The starting design is a nanobody of 118 residues, modelled against an acyl-CoA thioesterase from Opitutae. It has no settled way of sitting on this target, so there are no reliable contacts to build on. Every structure and binding effect described here comes from computation, with nothing measured.

Target sequence: MISSATSIEVRYAETDMMGIVHHASYLPWLEIARGNLLKERGISYAKLEESGILLPVVEIKMNYRRPATYDDVVTINSLIKERPFAKIRVDYELLKEDQSIASGYSIHAFMNRLGQPIKAPKFLTDKLAKEFE

Starting nanobody: QVQLVQSGGGLVQAGGSLRLSCAASVRVSDIFYMGWYRQAPGKQRELVADIISGGSTDYADSGKGRFTISRDNAKNTVYLQMNRLKPEDTAVYYCHALLIRRGRQEAWGQGTQVTVSS

This is the structural model for those sequences.
Amino acid sequence: MISSATSIEVRYAETDMMGIVHHASYLPWLEIARGNLLKERGISYAKLEESGILLPVVEIKMNYRRPATYDDVVTINSLIKERPFAKIRVDYELLKEDQSIASGYSIHAFMNRLGQPIKAPKFLTDKLAKEFE
Amino acid sequence: QVQLVQSGGGLVQAGGSLRLSCAASVRVSDIFYMGWYRQAPGKQRELVADIISGGSTDYADSGKGRFTISRDNAKNTVYLQMNRLKPEDTAVYYCHALLIRRGRQEAWGQGTQVTVSS
């Protein structure tokens, strides 16, 4: 299985009038973590898109437990536990000071430029094959 | 170094139940991923059920509706409750853990035999 850790320093612009990170700000952080997860395995979103392969989100679920605030460091642990087929599921855990503040998952579908569903491209599954043995 | 110790396997008749246990040497709440896998003779190891730290569970089709994964943070233990067992469930069962706090650690339990007689 494939895992990565990404640290984000919370920015002032990401907080609301109460000094709390707005729940929508978490989604860009997941995107960064997901990008790093794939990049560490030699897979870039830029190259996928250049090859005519899109990876849109089709489902996302988040459970928020504790707030994050300006100047916090949030570590995002991400996991792909199953070999991709037509979809990728990524599981997340967000930590502040070793304490879980949020968790969830996202599901992404492989699509071509016409918006039609496709299977995971062979070069991607071949690059990841050993990680799921 | 995380260590996993399994218990609860054995011989059971078809239609019976078993509960497998996987005790961790660290707090289960610090473990990002725990899963149960099984391997029958001559077959590849396959996922049975898993749980992530947020409490989300997933089940393979072979055990869906019959098997339940759960965890007990106080006992640092993850369970697999297996109901309505079939001879096809006969395998060695392994628990698996992944931590990524304080460095990536991955561990497998020693395995426990489950035998379901017809």

Residues are numbered straight along each chain, without an antibody numbering scheme. Each candidate is made from the best design so far, called the template, and compared with it. All edits are in the nanobody.

## Leucines in CDR2 and CDR3

What happens when Ile52Leu in CDR2 is paired with Ile100Leu in CDR3? The pair is expected to help greatly, and this candidate becomes the template. The nanobody now takes a definite position, with Leu52 against the target's Asp91 and Leu100 against its Ser3 and Asn77, all on strands. Leucine is the same size as isoleucine but branches farther from the backbone, which may let it fit this surface more easily. Either edit, or both, could be responsible.

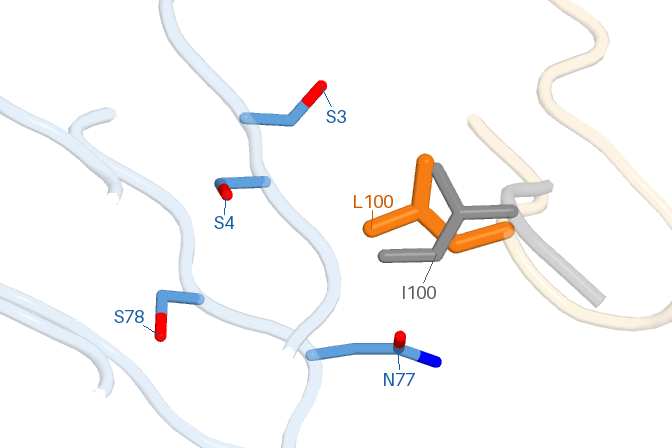
Ile100Leu near the target's Ser3, Ser4, Asn77 and Ser78, with the old side chain gray, the new one orange and target residues blue. In every panel, a dashed line is a polar contact in that particular model; the text goes by what most predictions agree on, which may be fewer bonds.

## Methionine and lysine in CDR3

How do Leu100Met and Arg104Lys fare? Together they are expected to help, and both pass into the new template. Met100 keeps leucine's contacts with the target's Ser3 and Asn77 and adds Ser4 and Ala5, suggesting that a longer, flexible chain follows the strand better. Lys104 hydrogen bonds to the target's Ser3 as arginine did, though it lies near the positive Arg41 of a target helix. The nanobody's Phe32 also loses touch with the target's Asp91. The added packing is a plausible source of the gain, but neither edit is tested alone.

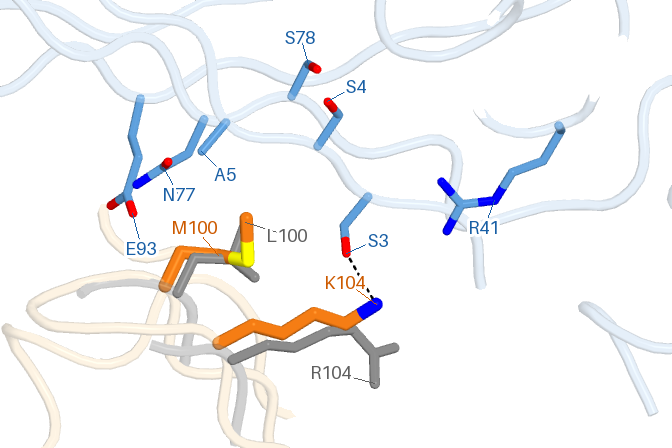
Leu100Met and Arg104Lys beside the target's Ser3, Ser4, Ala5, Arg41 and Asn77.

## The aromatic pair in CDR1

What do Phe32Pro and Tyr33Phe do? They are expected to hurt badly, so the template stands. In the template, Phe32 spreads across the target's Asn77, Ser78, Leu79, Tyr92 and Glu93, while Tyr33 rests on its Met1, Leu79 and Lys81. The candidate cannot be placed reliably at all. Proline removes a broad aromatic face and constrains the backbone, which seems a bigger disturbance than losing tyrosine's hydroxyl, although the effects cannot be separated.

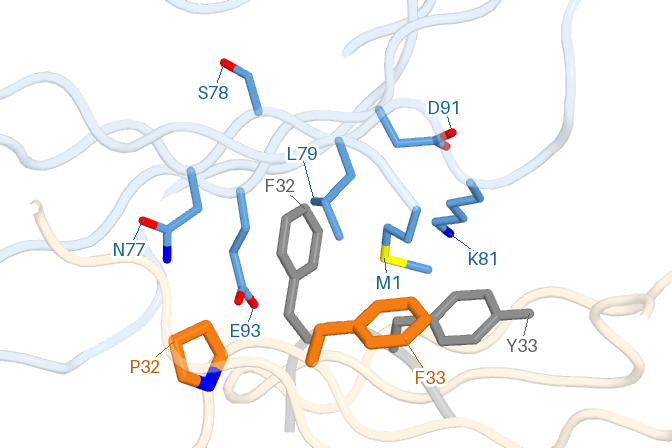
Phe32Pro and Tyr33Phe with the target's Met1, Asn77, Leu79, Lys81 and Glu93.

## Alanine in CDR1, tyrosine in CDR2

What if Phe32Ala is combined with Gly54Tyr? This is expected to hurt severely, and neither edit is kept. The candidate's position on the target is uncertain. Alanine is too short to cover the strand surface beneath Phe32. Gly54 only grazes the target's Arg65 and Ser103, and a tyrosine there may crowd the interface or strain the loop.

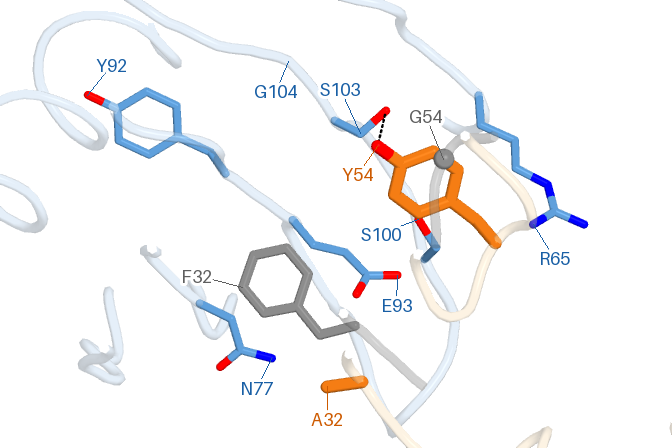
Phe32Ala and Gly54Tyr near the target's Arg65, Asn77, Tyr92, Glu93 and Ser103.

## Rings at 52 and 101

How does the template respond to Leu52Phe and Arg101Tyr? The edits are expected to hurt a great deal and are dropped. Phe52 keeps the contact with the target's Asp91 and reaches its Leu79. Arg101, however, lay against the target's Leu95 and hydrogen bonded to the backbone of its Asp98, whereas Tyr101 finds no lasting partner.

Elsewhere, the nanobody's Gly54 backbone and Ser56 gain hydrogen bonds to the target's Glu93 and Ser103, respectively, and its Asp58 gains a salt bridge to the target's Arg89. Meanwhile Phe32 leaves the target's Ser78 and Tyr92, and the nanobody's Leu98 leaves the target's Met1. The new polar links apparently do not repay these losses.

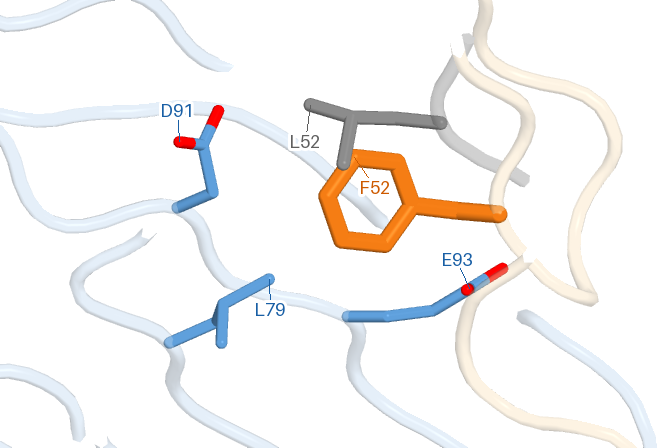
Leu52Phe beside the target's Leu79, Asp91 and Glu93.

## Proline in CDR1, tyrosine in CDR3

What comes of Phe32Pro with Arg102Tyr? A large loss in predicted binding follows, leaving the template unchanged. No dependable placement emerges. Besides giving up the Phe32 ring, the candidate loses Arg102, which lay against Asp98 in a target loop and formed a salt bridge with it. Neutral tyrosine cannot supply that charge pairing, though the proline alone might account for the result.

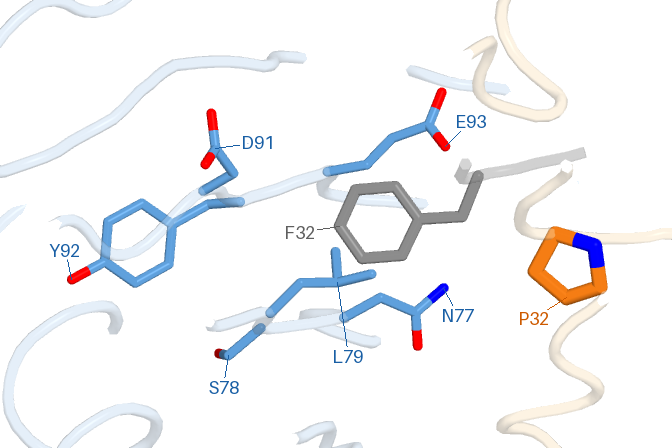
Phe32Pro with the target's Asn77, Ser78, Leu79, Tyr92 and Glu93.

## Histidine in, histidine out

How does a candidate with Ser53His in CDR2 and His96Met in CDR3 compare? It is expected to be hurt considerably and is set aside. Ser53 hydrogen bonded to the target's Glu93, but the bulkier His53 merely brushes that residue and the target's Arg65, Ser100 and Ser103. Met96 touches the target's Met1 as histidine did, while the nanobody's Met100 slips off the target's Ala5. Trading a well-placed hydroxyl for glancing contacts may be part of the cost.

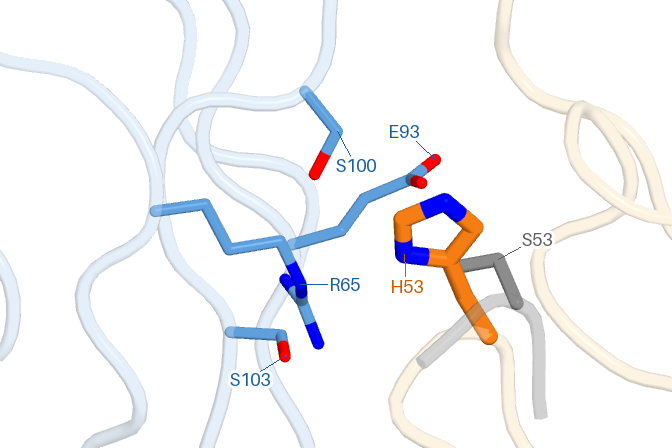
Ser53His among the target's Arg65, Glu93, Ser100 and Ser103.

## Histidine at 33, proline at 104

What is the effect of Tyr33His and Lys104Pro? Both are discarded, since the pair is expected to hurt heavily. The smaller His33 still meets the target's Met1 and Leu79 but no longer its Lys81. Pro104 removes the positive charge near the target's Arg41, yet it cannot donate the hydrogen bond to Ser3 and makes no stable contact. Met100 also loses the target's Ala5. Any relief from repulsion seems to be outweighed.

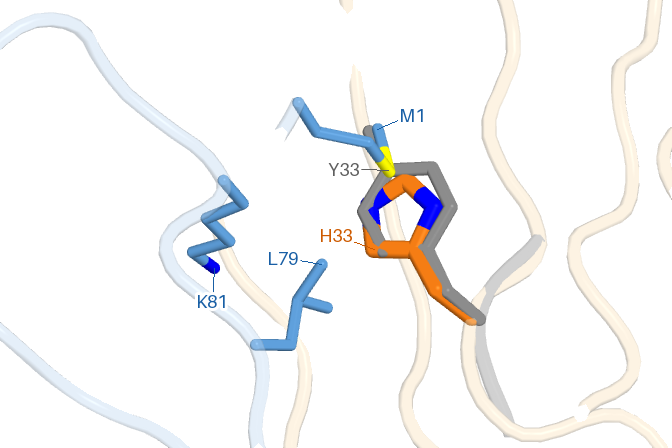
Tyr33His beside the target's Met1, Leu79 and Lys81.

## Neighbors in CDR2

Where do Ser53Lys and Gly54Ile lead? They are expected to hurt sharply, and the template is retained. A lysine might seem a natural partner for the target's Glu93, which accepts the hydrogen bond from Ser53, but the candidate never settles on the target. Larger side chains at adjacent positions may be more than this loop can accommodate.

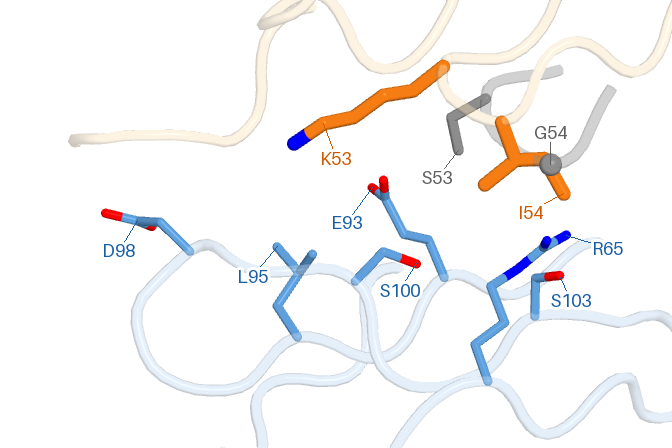
Ser53Lys and Gly54Ile near the target's Arg65, Glu93, Ser100 and Ser103.

## Alanine at 54, proline at 104

And if Gly54Ala accompanies Lys104Pro? This combination is expected to hurt markedly and is not adopted. Ala54 skims the target's Ser103 and loses glycine's faint contact with Arg65. Pro104 again gives up the hydrogen bond to the target's Ser3, and Met100 again leaves the target's Ala5. The repeated pattern suggests that proline unsettles CDR3, without clearing the alanine of blame.

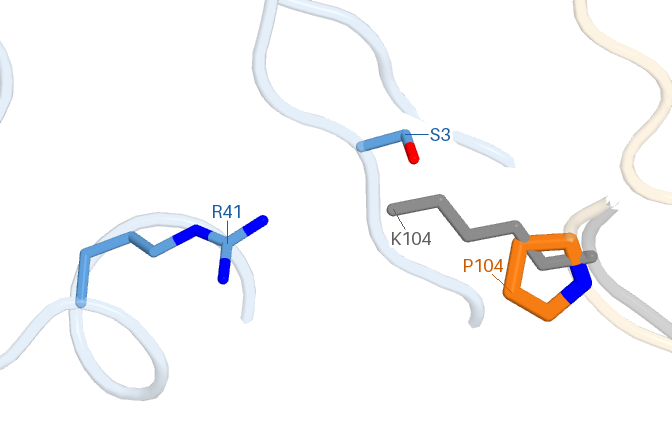
Lys104Pro with the target's Ser3 and Arg41.

## Tyrosine and leucine in CDR3

What do His96Tyr and Arg101Leu bring? They are expected to hurt substantially, so neither is carried forward. Tyr96 stays on the target's Met1. Leu101 touches the target's Asp98, but it cannot make arginine's hydrogen bond to that backbone and misses Leu95. The nanobody's Leu98, Met100 and Lys104 also lose their links to the target's Met1, Ala5 and Ser3, respectively, as though the whole loop has loosened.

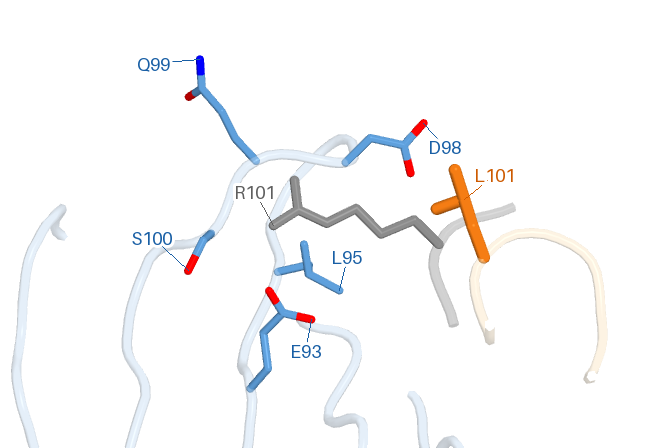
Arg101Leu near the target's Glu93, Leu95, Asp98 and Gln99.

## Leucine and arginine in CDR2

How do Gly54Leu and Asp58Arg play out? Predicted binding falls steeply, and the template holds. Leu54 makes fuller contact with the target's Arg65 and Ser103 and adds Asn63. Asp58 formed a salt bridge with the target's Lys81, whereas Arg58 puts a positive charge against that lysine while pairing with the neighboring Glu82. Met100 loses the target's Ala5. Repulsion where there was attraction may outweigh the new contacts.

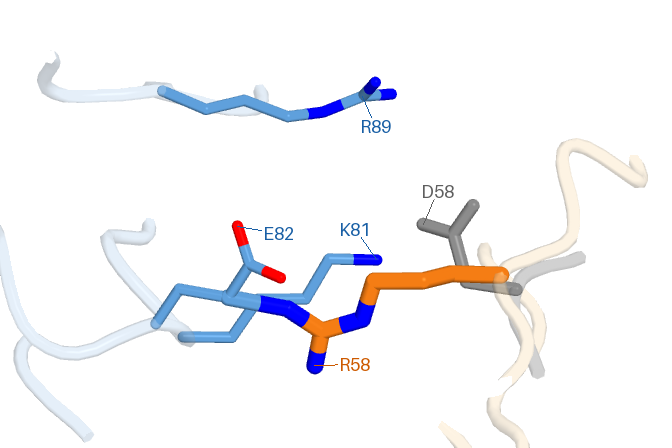
Asp58Arg beside the target's Lys81, Glu82 and Arg89.

## Tryptophan at 32, glutamine at 54

What about Phe32Trp with Gly54Gln? The pair is expected to hurt greatly and is left behind. Trp32 keeps all of phenylalanine's partners and adds the target's Asp91, while Gln54, like glycine, only grazes the target's Arg65 and Ser103. Arg101 gains a salt bridge to the target's Glu93, and Met100 loses the target's Ala5. These contacts do not explain so large a drop.

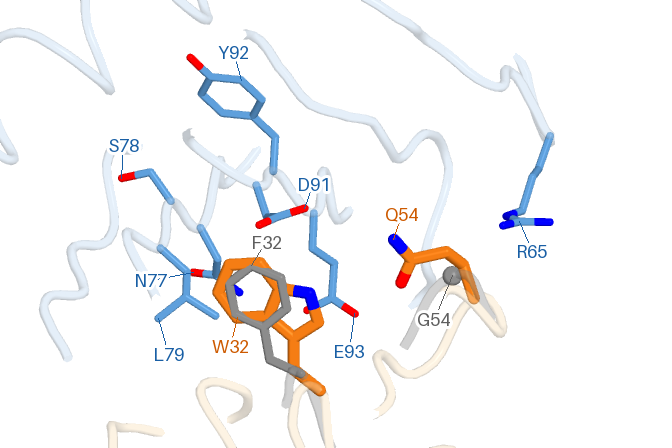
Phe32Trp and Gly54Gln with the target's Arg65, Asn77, Leu79, Asp91, Tyr92 and Glu93.

## Leucine and lysine in CDR3

How do Met100Leu and Arg101Lys compare with the template? They are expected to hurt badly and are not kept. Leu100 meets the target's Ser3, Ser4 and Asn77 but misses Ala5. Lys101 forms a salt bridge with the target's Asp98, giving up arginine's backbone hydrogen bond and its contact with Leu95.

The nanobody's Gly54 backbone and Ser56 gain hydrogen bonds to the target's Glu93 and Ser103, but its Phe32, Leu52 and Ser53 lose the target's Tyr92, Asp91 and Glu93, respectively. Positive charge alone may not reproduce what arginine does here.

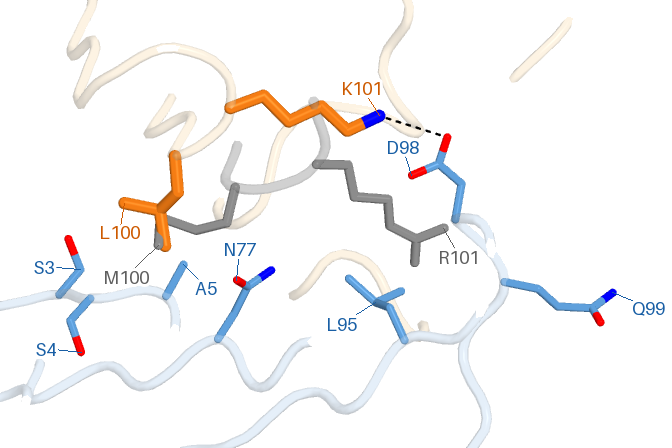
Met100Leu and Arg101Lys near the target's Ser3, Ser4, Ala5, Asn77, Leu95 and Asp98.

## Threonine at 50, asparagine at 101

What follows from Asp50Thr in CDR2 and Arg101Asn in CDR3? These edits are expected to hurt severely, and the template remains. Thr50 still touches the target's Lys81, but a neutral hydrogen bond replaces aspartate's salt bridge. The short Asn101 makes only fleeting contact with the target's Asp98, and Arg102 loses its salt bridge to that residue. Charge pairing weakens in both loops, which probably contributes.

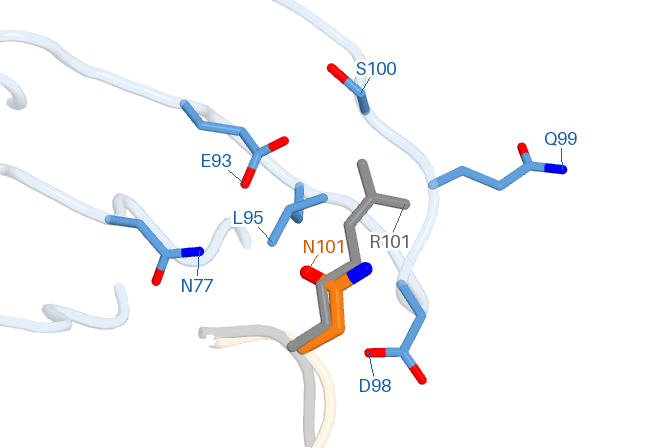
Arg101Asn with the target's Glu93, Leu95, Asp98 and Gln99.

## Shorter residues in CDR3

What happens with Met100Gly and Glu106Asp? They are expected to hurt heavily, and neither is adopted. The candidate has no reliable position on the target. Glycine removes the side chain that covered the target's Ser3, Ser4, Ala5 and Asn77, and makes the loop more flexible. Glu106 only skimmed the target's Met1, so the glycine is the likelier cause, though this is an inference.

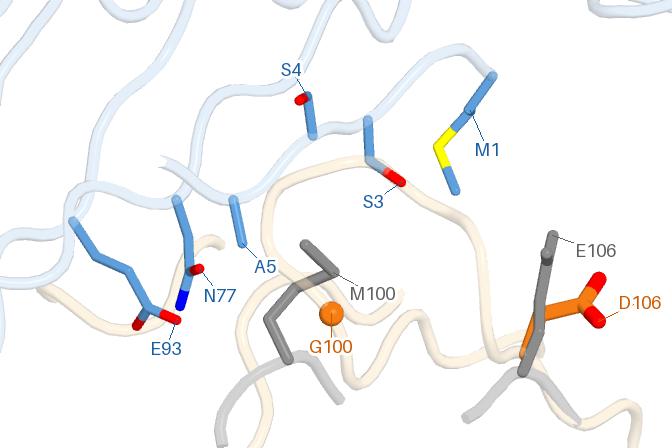
Met100Gly and Glu106Asp, laid onto the template's pose, near the target's Met1, Ser3, Ser4, Ala5 and Asn77.

## What this target asks of a binder

The best design carries Ile52Leu, Ile100Met and Arg104Lys. It is predicted to bind far better than the starting nanobody, with a confidently modelled interface.

Final nanobody: QVQLVQSGGGLVQAGGSLRLSCAASVRVSDIFYMGWYRQAPGKQRELVADILSGGSTDYADSGKGRFTISRDNAKNTVYLQMNRLKPEDTAVYYCHALLMRRGKQEAWGQGTQVTVSS

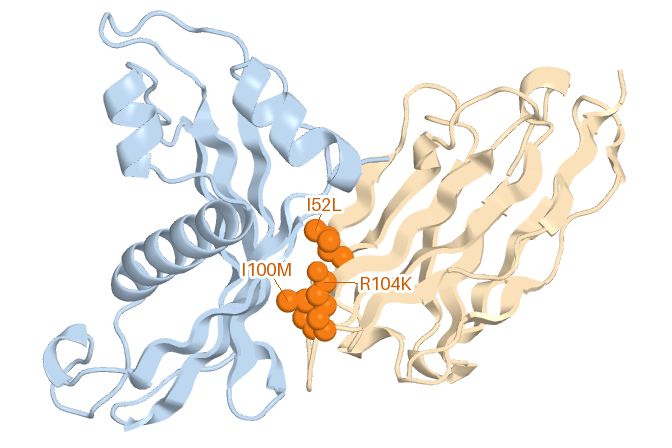
The whole final complex, with the target pale blue, the nanobody pale orange and the side chains that differ from the start as orange spheres.

The predictions favor covering the target's exposed strands with well-fitted hydrophobic side chains: phenylalanine at nanobody position 32 over the target's Asn77 to Leu79, Tyr92 and Glu93, leucine at 52 against its Asp91, and methionine at 100 along its Ser3 to Ala5. The nanobody's Tyr33, His96 and Leu98 gather around the target's Met1.

Around this core, they favor matched polar partners. The nanobody's Asp50 and Asp58 pair with the target's Lys81, its Arg101 and Arg102 hold the target's Asp98, and its Ser53 and Lys104 hydrogen bond to the target's Glu93 and Ser3. Framework Arg45 adds a hydrogen bond to the backbone of the target's Glu133.

Because edits always come in pairs, each preference is tentative. Still, the predictions weigh against replacing the nanobody's Phe32 or Arg101, enlarging its Ser53 or Gly54, stripping the side chain from 100, putting proline at 104, or facing the target's Lys81 with positive charge. They favor keeping this arrangement of packing and charge over adding contacts at its expense.